User: A tyrosine sits beside a tryptophan on a loop of my target, a C-type lysozyme inhibitor domain-containing protein from Pseudoalteromonas. What does a minibinder need at that site?

The target sequence: MRVLVYFLLVGLIACSNNYQVSTINYKNLTKSQTFTLTSTCGDKVIAIKIEGYGNSTGSSVIHLMLNGEAYKSETLDGEFRFKWSGDWYSEKAIIRYIANSDSITNLTLSYRMECV

The starting 71-residue binder: SSSFNSADDDDALIQIIDNRLRDLEAEEQGQGQGQDQQRRRRLRLPQQRLITEELIRKKQRLEERRRQRRQ

Folding the sequences together gives this model.
């Protein structure tokens, strides 16, 4: 009897590593700007997952920056959805939105950073 | 929110970084067969360089922190 209870308790502990997703909405973007995503675990980050979706009236661009360079990029035109996932080791993730001169963009970013 | 700045977390992160650096090196050296593989490798090399450099720098900071704890 007691051994079965201990196995159930151990199983519950193994499910504790999930991280909460943060969601940010940007309405009517018309100018280029920078967004900063920040870790909840200091410098113990090992991965990032970012999902973006929305709509844009023109072709605009969004970058995930690493050390001042475009590391991942996506063109935003019409109804769009993109996912970026992979290893990440900085406690901040810099996102650059580059507007087309006549574009209006509604963008939702959902992200999570996974930590040790 | 809790801080994960313990010595055990630093050792775990160093191990993760070492494993990732090994995988990146193997991917670069073990691929070169076929034309499609060579094109994908060339398209990824700048991104791999960026992440590799970040990994090396982060490992050095963690090793220095570990060294300071032992003194």
């Amino acid at each position: 009897m007691r051994v079965l209870v201990y196995f159930l308790l151990v199983g519950l502990i193994a499910c504790s590593n999930n991280y909460q997703v943060s969601t940010i909405n940007y309405k009517n973007l018309t100018k280029s700007q920078t967004f900063t995503l920040t870790s909840t675990c200091g410098d113990k980050v090992i991965a990032i997952k970012i999902e973006g979706y929305g709509n844009s009236t023109g072709s605009s661009v969004i970058h995930l920056m690493l050390n001042g360079e475009a590391y991942k990029s996506e063109t935003l035109d019409g109804e769009f959805r993109f996912k970026w996932s992979g290893d990440w080791y900085s406690e901040k993730a810099i996102i650059r939105y580059i507007a087309n001169s006549d574009s209006i963009t509604n963008l939702t970013l959902s992200y999570r950073m996974e930590c040790v | 929110s809790s801080s994960f700045n313990s010595a055990d977390d630093d050792d775990a992160l160093i191990q993760i970084i070492d494993n990732r650096l090994r995988d990146l090196e193997a991917e670069e050296q073990g691929q070169g067969q076929g034309q499609d593989q060579q094109r994908r490798r060339r398209l990824r090399l700048p991104q791999q360089r960026l992440i590799t450099e970040e990994l090396i720098r982060k490992k050095q900071r963690l090793e220095e922190r570990r060294r300071q704890r032992r003194q």

Advisor: Every structure and outcome here comes from computational prediction, with nothing measured. That tyrosine is the target's Tyr89. The binder's second helix lies against it and the target's Leu66 and Tyr71, while the first helix forms salt bridges with the target's Lys44 and Asp87. Each variant is compared with the baseline, meaning the best design so far.

User: What does valine in place of the binder's Ile51 do?

Advisor: Ile51, on the second helix, rests against the target's Tyr89. The edit is predicted to diminish binding. No reliable pose emerges, but valine is one carbon smaller and may fill the space beside the ring less well.

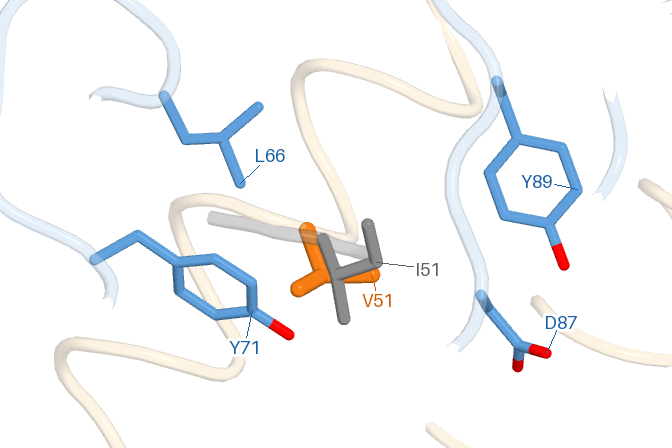
Valine in place of Ile51 near the target's Tyr71 and Tyr89, with the old side chain gray, the new one orange and target residues blue. Throughout, dashed lines are the polar contacts of just the one model drawn; some don't hold up in repeat predictions, and the text doesn't count them.

User: And glutamate in place of Asp9, alanine in place of Ile16 and glycine in place of Lys58?

Advisor: On the first helix, Asp9 touches the target's Lys44 and Ile16 its Ile46. On the second, Lys58 hydrogen-bonds to the target backbone at Asp43 and Tyr89. Together the edits are predicted to be very damaging. The binder cannot be placed with confidence, and no single edit can be blamed.

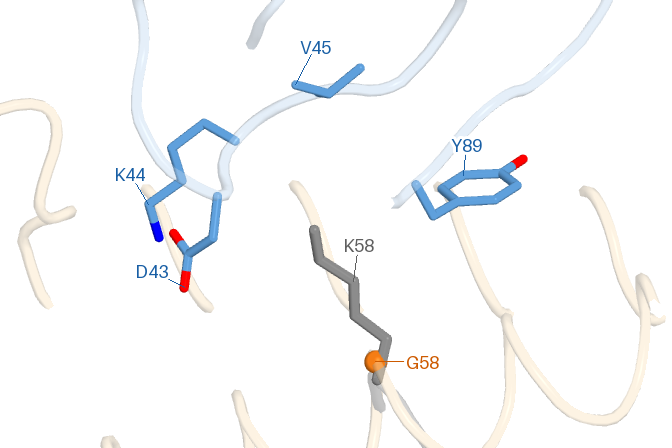
Glycine in place of Lys58, overlaid on the earlier pose, with the target's Asp43 and Tyr89.

User: What about glutamine in place of Glu54?

Advisor: Glu54, on the second helix, only grazes the target's Asn67, Tyr89 and Ser90. This edit is predicted to boost binding greatly, and it joins the baseline. Gln54 nestles against the target's Leu66, Trp88 and Tyr89 and hydrogen-bonds to the Tyr89 backbone. A neutral amide is probably easier to bury there than a carboxylate, and it can donate a hydrogen bond.

Elsewhere, the binder's Glu53 gains a hydrogen bond to the target's Asn67, and Lys58 trades its Tyr89 backbone bond for a salt bridge with the target's Glu91. The binder's Leu13 and Arg20 lose their packing against the target's Val116 and Asp87, respectively.

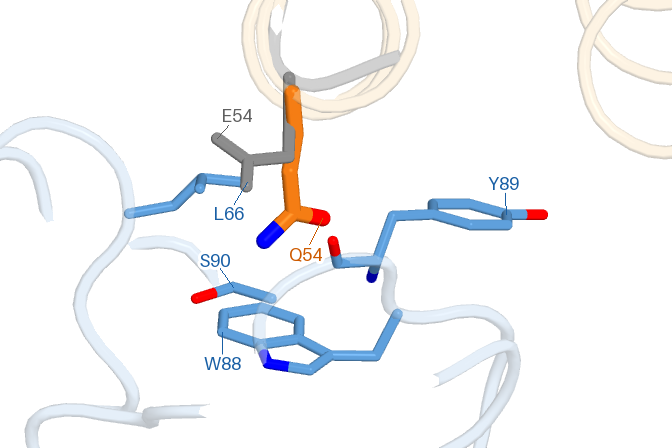
Glutamine in place of Glu54, with the old binder overlaid on the new pose, beside the target's Leu66, Trp88 and Tyr89.

User: How does glutamate in place of Asp9 fare alone?

Advisor: Asp9 lies against the target's Lys44. The edit is predicted to be tolerated, with no clear gain, so the baseline stands. Glu9 adds a salt bridge to Lys44, and the binder's Leu13 regains the target's Val116. The bridge may add little because the binder's Asp10 already pairs with that lysine.

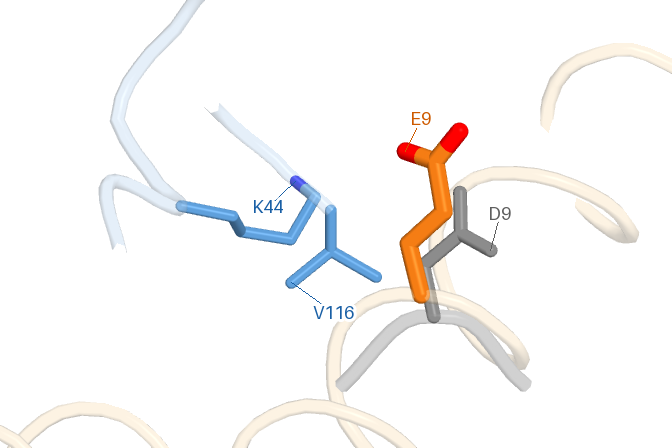
Glutamate in place of Asp9, with the target's Lys44 and Val116.

User: Suppose we combine valine in place of Leu50, tyrosine in place of Glu53 and leucine in place of Gln54?

Advisor: Leu50 touches the target's Leu66, Glu69 and Tyr71, Glu53 bonds to its Asn67, and Gln54 sits against its Leu66, Trp88 and Tyr89. Binding is predicted to diminish sharply. There is no dependable pose, and the effects of these second-helix edits cannot be separated here.

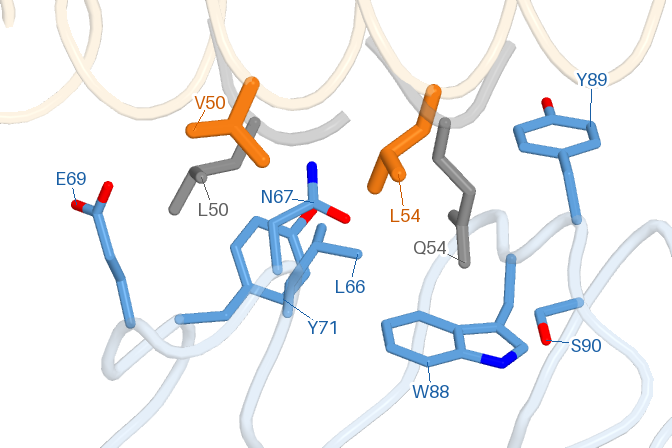
Valine in place of Leu50 and leucine in place of Gln54, overlaid on the earlier pose near the target's Leu66, Tyr71 and Tyr89.

User: What happens with glutamine in place of Arg20?

Advisor: Arg20, on the first helix, forms a salt bridge with the target's Asp87. The edit is predicted to be highly damaging. The pose becomes uncertain, plausibly because a neutral amide cannot replace the charge pairing.

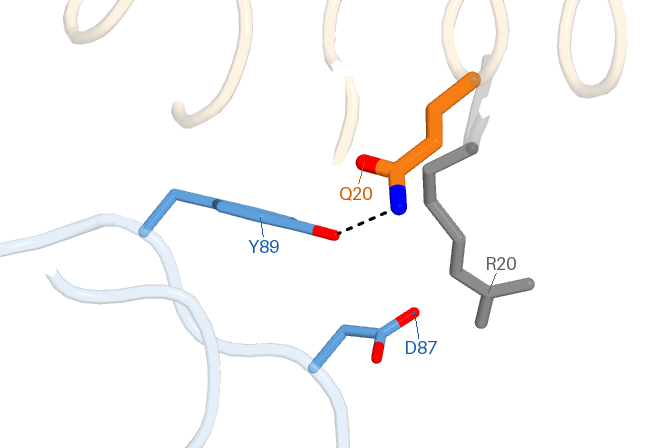
Glutamine in place of Arg20, with the target's Asp87 and Tyr89.

User: And alanine in place of Leu50?

Advisor: Leu50 covers the target's strand residues Leu66, Glu69 and Tyr71. Alanine is predicted to diminish binding severely. It reaches only Leu66, and although the binder's Ile16 and Ile51 pick up contacts, these apparently cannot make up for leucine's lost bulk.

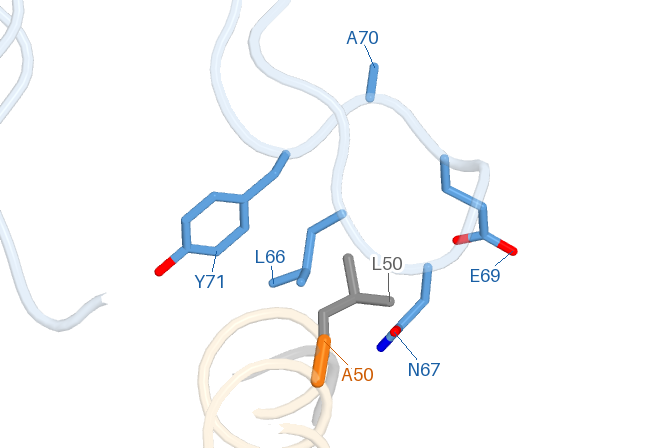
Alanine in place of Leu50, with the target's Leu66, Glu69 and Tyr71.

User: What does leucine in place of Gln54 do by itself?

Advisor: Gln54 both packs against the target and bonds to its Tyr89 backbone. This variant is predicted to be very damaging, and it yields no trustworthy pose. Leucine's side chain cannot hydrogen-bond, which suggests that nonpolar bulk alone is insufficient here.

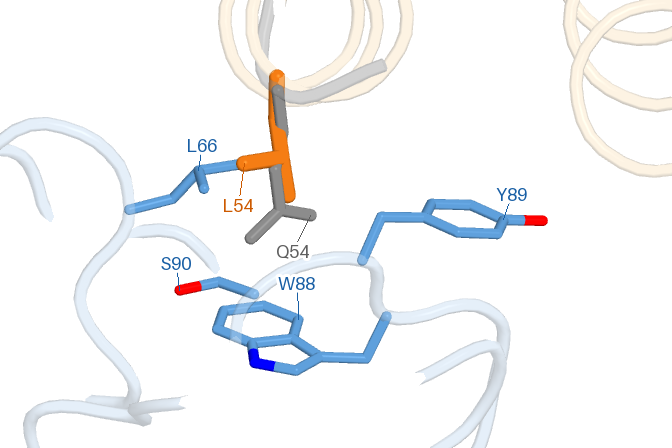
Leucine in place of Gln54, with the target's Leu66, Trp88 and Tyr89.

User: How about phenylalanine in place of Arg20?

Advisor: Arg20 pairs with the target's Asp87. Phenylalanine is predicted to diminish binding greatly, leaving the binder's placement unresolved. With polar and aromatic replacements both faring badly, the positive charge is probably what matters.

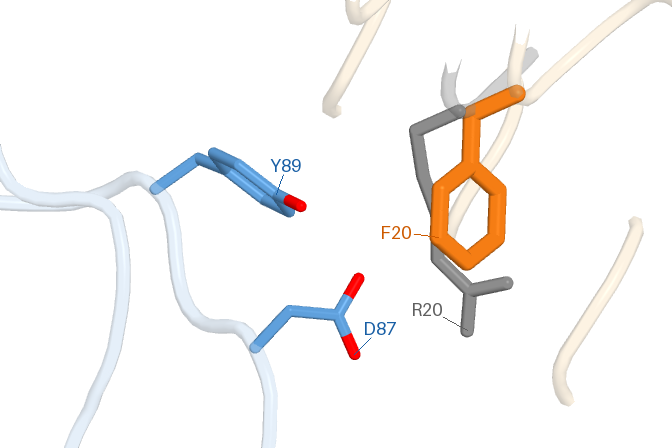
Phenylalanine in place of Arg20, overlaid on the earlier pose, with the target's Asp87 and Tyr89.

User: What of methionine in place of Ser6, asparagine in place of Asp10 and asparagine in place of Gln54?

Advisor: On the first helix, Ser6 brushes the target's Lys44 and Asp10 forms a salt bridge with it. Gln54 bonds to the target's Tyr89 backbone. The combination is predicted to be severely damaging, with no reliable pose. Either the lost charge or the shorter amide at position 54 could contribute, but neither is isolated.

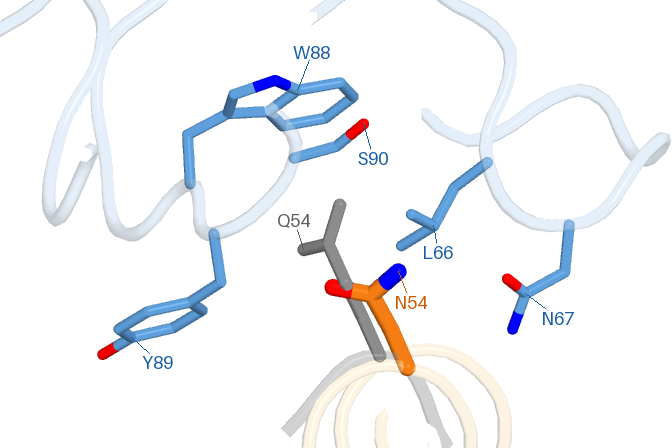
Asparagine in place of Gln54, with the target's Leu66, Trp88 and Tyr89.

User: And arginine in place of Lys58?

Advisor: Lys58 bonds to the target's Asp43 backbone and pairs with its Glu91. Arginine is predicted to diminish binding sharply. It keeps the backbone bond, but its salt bridge goes to Asp43 instead. Lysine may fit better because it links two separate target loops.

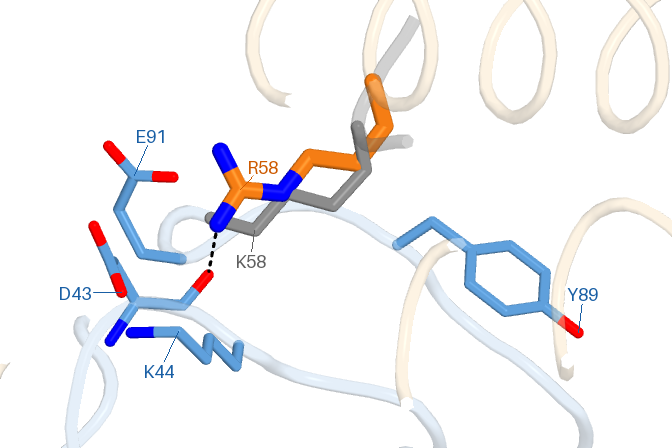
Arginine in place of Lys58, with the target's Asp43 and Glu91.

User: What follows from isoleucine in place of Ser2, tyrosine in place of Asp10 and methionine in place of Gln47?

Advisor: Ser2, in a loop, has no lasting target contact. Asp10 pairs with the target's Lys44, and Gln47, on the second helix, touches the target's Tyr71 and bonds to its backbone. The set is predicted to be highly damaging. Tyr10 merely skims the target's Asp43, while Met47 touches Tyr71 without the hydrogen bond. The binder also loses its Gln54 contact with the target's Trp88 and its Lys58 bridge to Glu91. The missing polar bonds are a likely cause, though each edit's share is unknown.

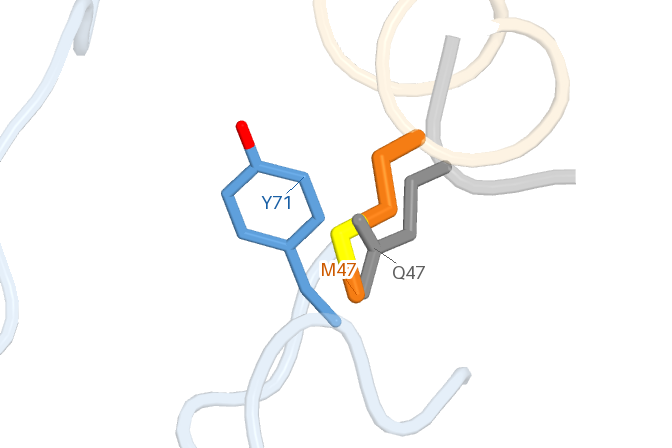
Methionine in place of Gln47, with the target's Tyr71.

User: What about alanine in place of Asp9?

Advisor: Asp9 touches the target's Lys44 without forming a salt bridge. Alanine is predicted to be advantageous and enters the baseline. It keeps that contact, and the binder's Leu13 regains the target's Val116. Glutamate restored that packing too, so contacts alone do not explain the gain. Alanine may steady the helix while shedding an unneeded charge from an acidic stretch.

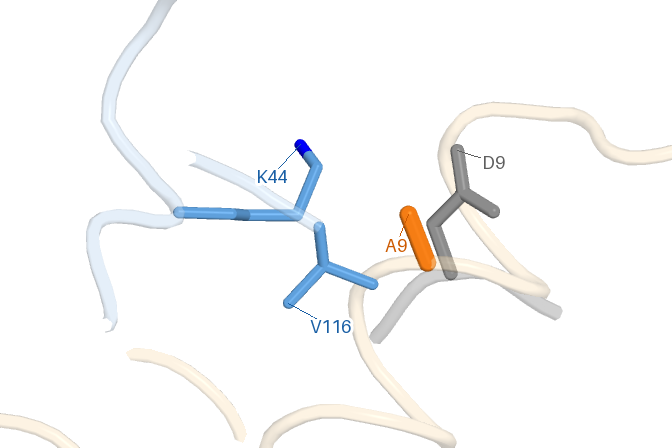
Alanine in place of Asp9, with the target's Lys44 and Val116.

User: And alanine in place of Ile16, valine in place of Ile51 and aspartate in place of Glu53?

Advisor: Ile16 lightly touches the target's Ile46 and Val116, Ile51 lies against its Tyr71 and Tyr89, and Glu53 bonds to its Asn67. Shortening all three is predicted to diminish binding greatly, and no clear pose results. Val51 was unfavorable alone in the starting design, so it may account for part of this.

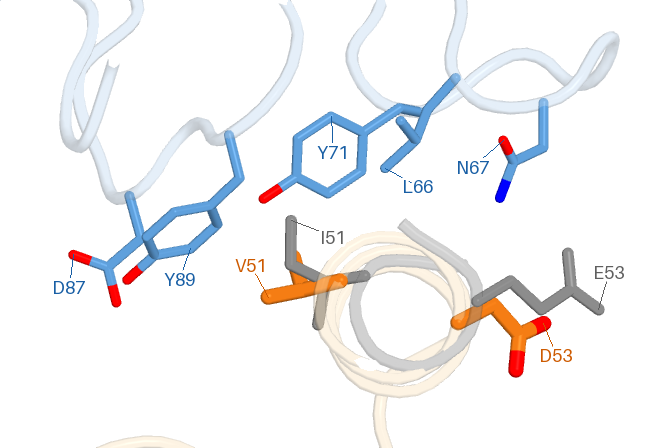
Valine in place of Ile51 and aspartate in place of Glu53, with the target's Asn67, Tyr71 and Tyr89.

User: What does arginine in place of Pro46 do?

Advisor: Pro46, early in the second helix, makes no consistent target contact. The edit is predicted to be damaging. Arg46 gains a salt bridge with the target's Glu69 and a bond to its Ala70 backbone, so the contacts do not explain the result. Proline may help set the helix's starting geometry.

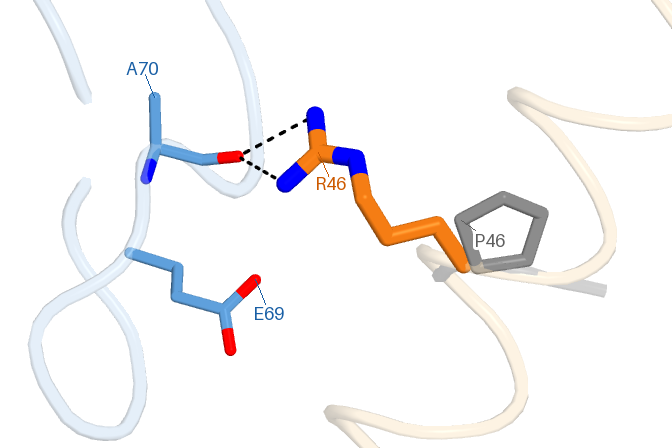
Arginine in place of Pro46, with the target's Glu69 and Ala70.

User: How about alanine in place of Arg57?

Advisor: Arg57, on the second helix, just reaches the target's Asn67. Alanine is predicted to be tolerated, and the baseline keeps arginine. Ala57 has no regular partner, suggesting the original contact contributes little.

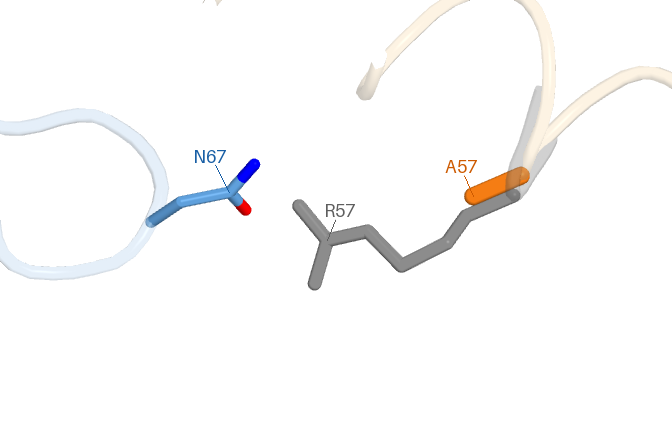
Alanine in place of Arg57, with the target's Asn67.

User: And glycine in place of Asp36?

Advisor: Asp36 lies in the loop between the helices, without a stable target contact. The edit is predicted to leave binding about unchanged and is not kept. Glycine does not engage the target either, which probably explains why.

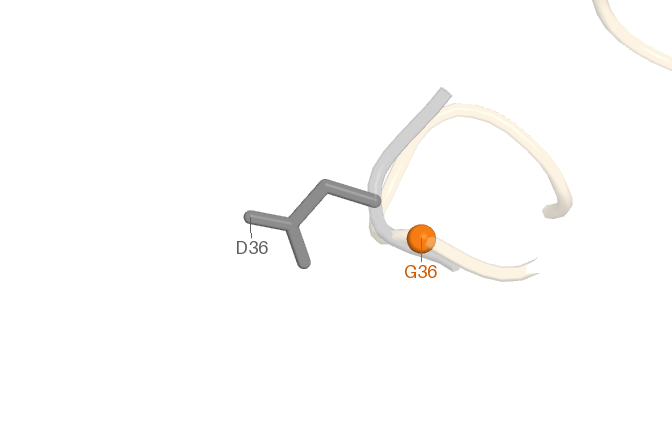
Glycine in place of Asp36, with no target residue near enough to draw.

User: What happens with glutamate in place of Gln54?

Advisor: Gln54 touches the target's Leu66, Trp88 and Tyr89 and bonds to the Tyr89 backbone. The reversal is predicted to diminish binding. Glu54 retains only Leu66. The binder's Glu53 loses the target's Asn67, and Lys58 swaps the target's Glu91 for the Tyr89 backbone. This supports a preference for a neutral hydrogen-bond donor.

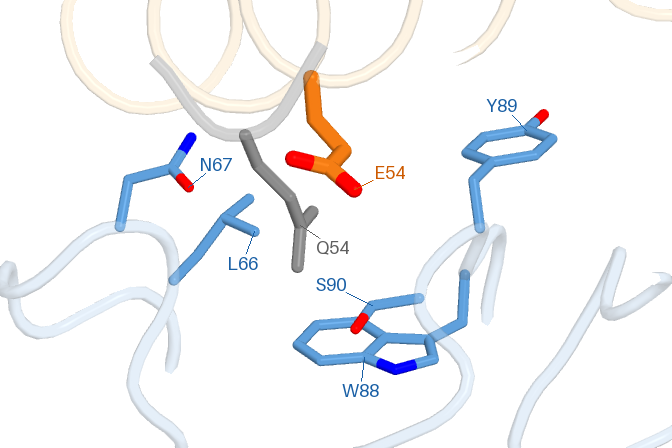
Glutamate in place of Gln54, with the target's Leu66, Trp88 and Tyr89.

User: What about aspartate in place of Ser6, leucine in place of Ala12 and glycine in place of Asp36?

Advisor: On this baseline's first helix, Ser6 hydrogen-bonds to the target's Lys44 and Ala12 hardly reaches its Val116. Asp36 has no steady partner. The trio is predicted to boost binding, and all three edits are kept. Asp6 forms a salt bridge with Lys44, Leu12 settles against Val116, and Gly36 stays unengaged. Since Gly36 alone made little difference, the gain probably comes from one or both helix edits.

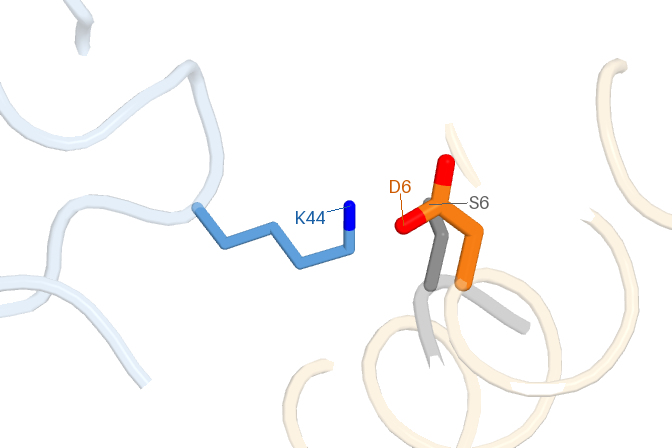
Aspartate in place of Ser6, with the target's Lys44.

User: Which design is best overall?

Advisor: It is this baseline, whose Asp6, Ala9, Leu12, Gly36 and Gln54 together are predicted to boost binding greatly over the start, with a confidently modelled interface.

Its sequence: SSSFNDADADDLLIQIIDNRLRDLEAEEQGQGQGQGQQRRRRLRLPQQRLITEQLIRKKQRLEERRRQRRQ

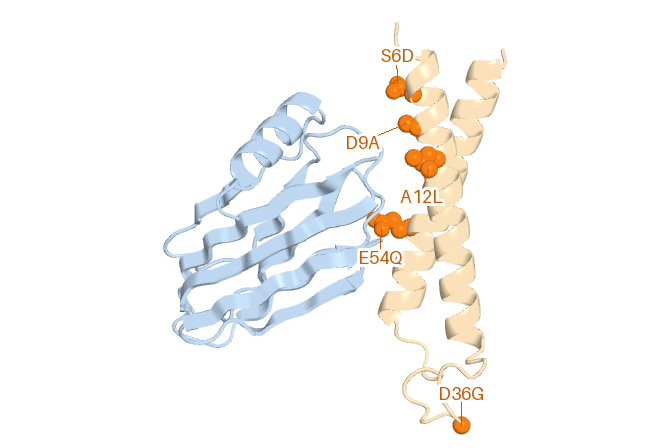
The whole final complex, with the target pale blue, the binder pale orange and side chains that differ from the start as orange spheres.

User: So what does this target want from a binder?

Advisor: On the second helix, the predictions favor glutamine at 54, tucked against the target's Leu66, Trp88 and Tyr89 and bonded to the backbone. They favor full-sized Leu50 and Ile51 over the target's Leu66, Tyr71 and Tyr89, and Lys58 linking its Asp43 and Glu91. The binder's Gln47 and Glu53 add hydrogen bonds, though neither is tested alone.

On the first helix, they favor Arg20 opposite the target's Asp87 and a small alanine at 9. The best design also sets acids at 6 and 10 around the target's Lys44, and leucines at 12 and 13 against its Val116.

The predictions argue against shrinking binder positions 50 or 51, removing the charge at 20, placing an acid or leucine at 54, or introducing arginine at 46 or 58, even though it forms a new salt bridge in each place.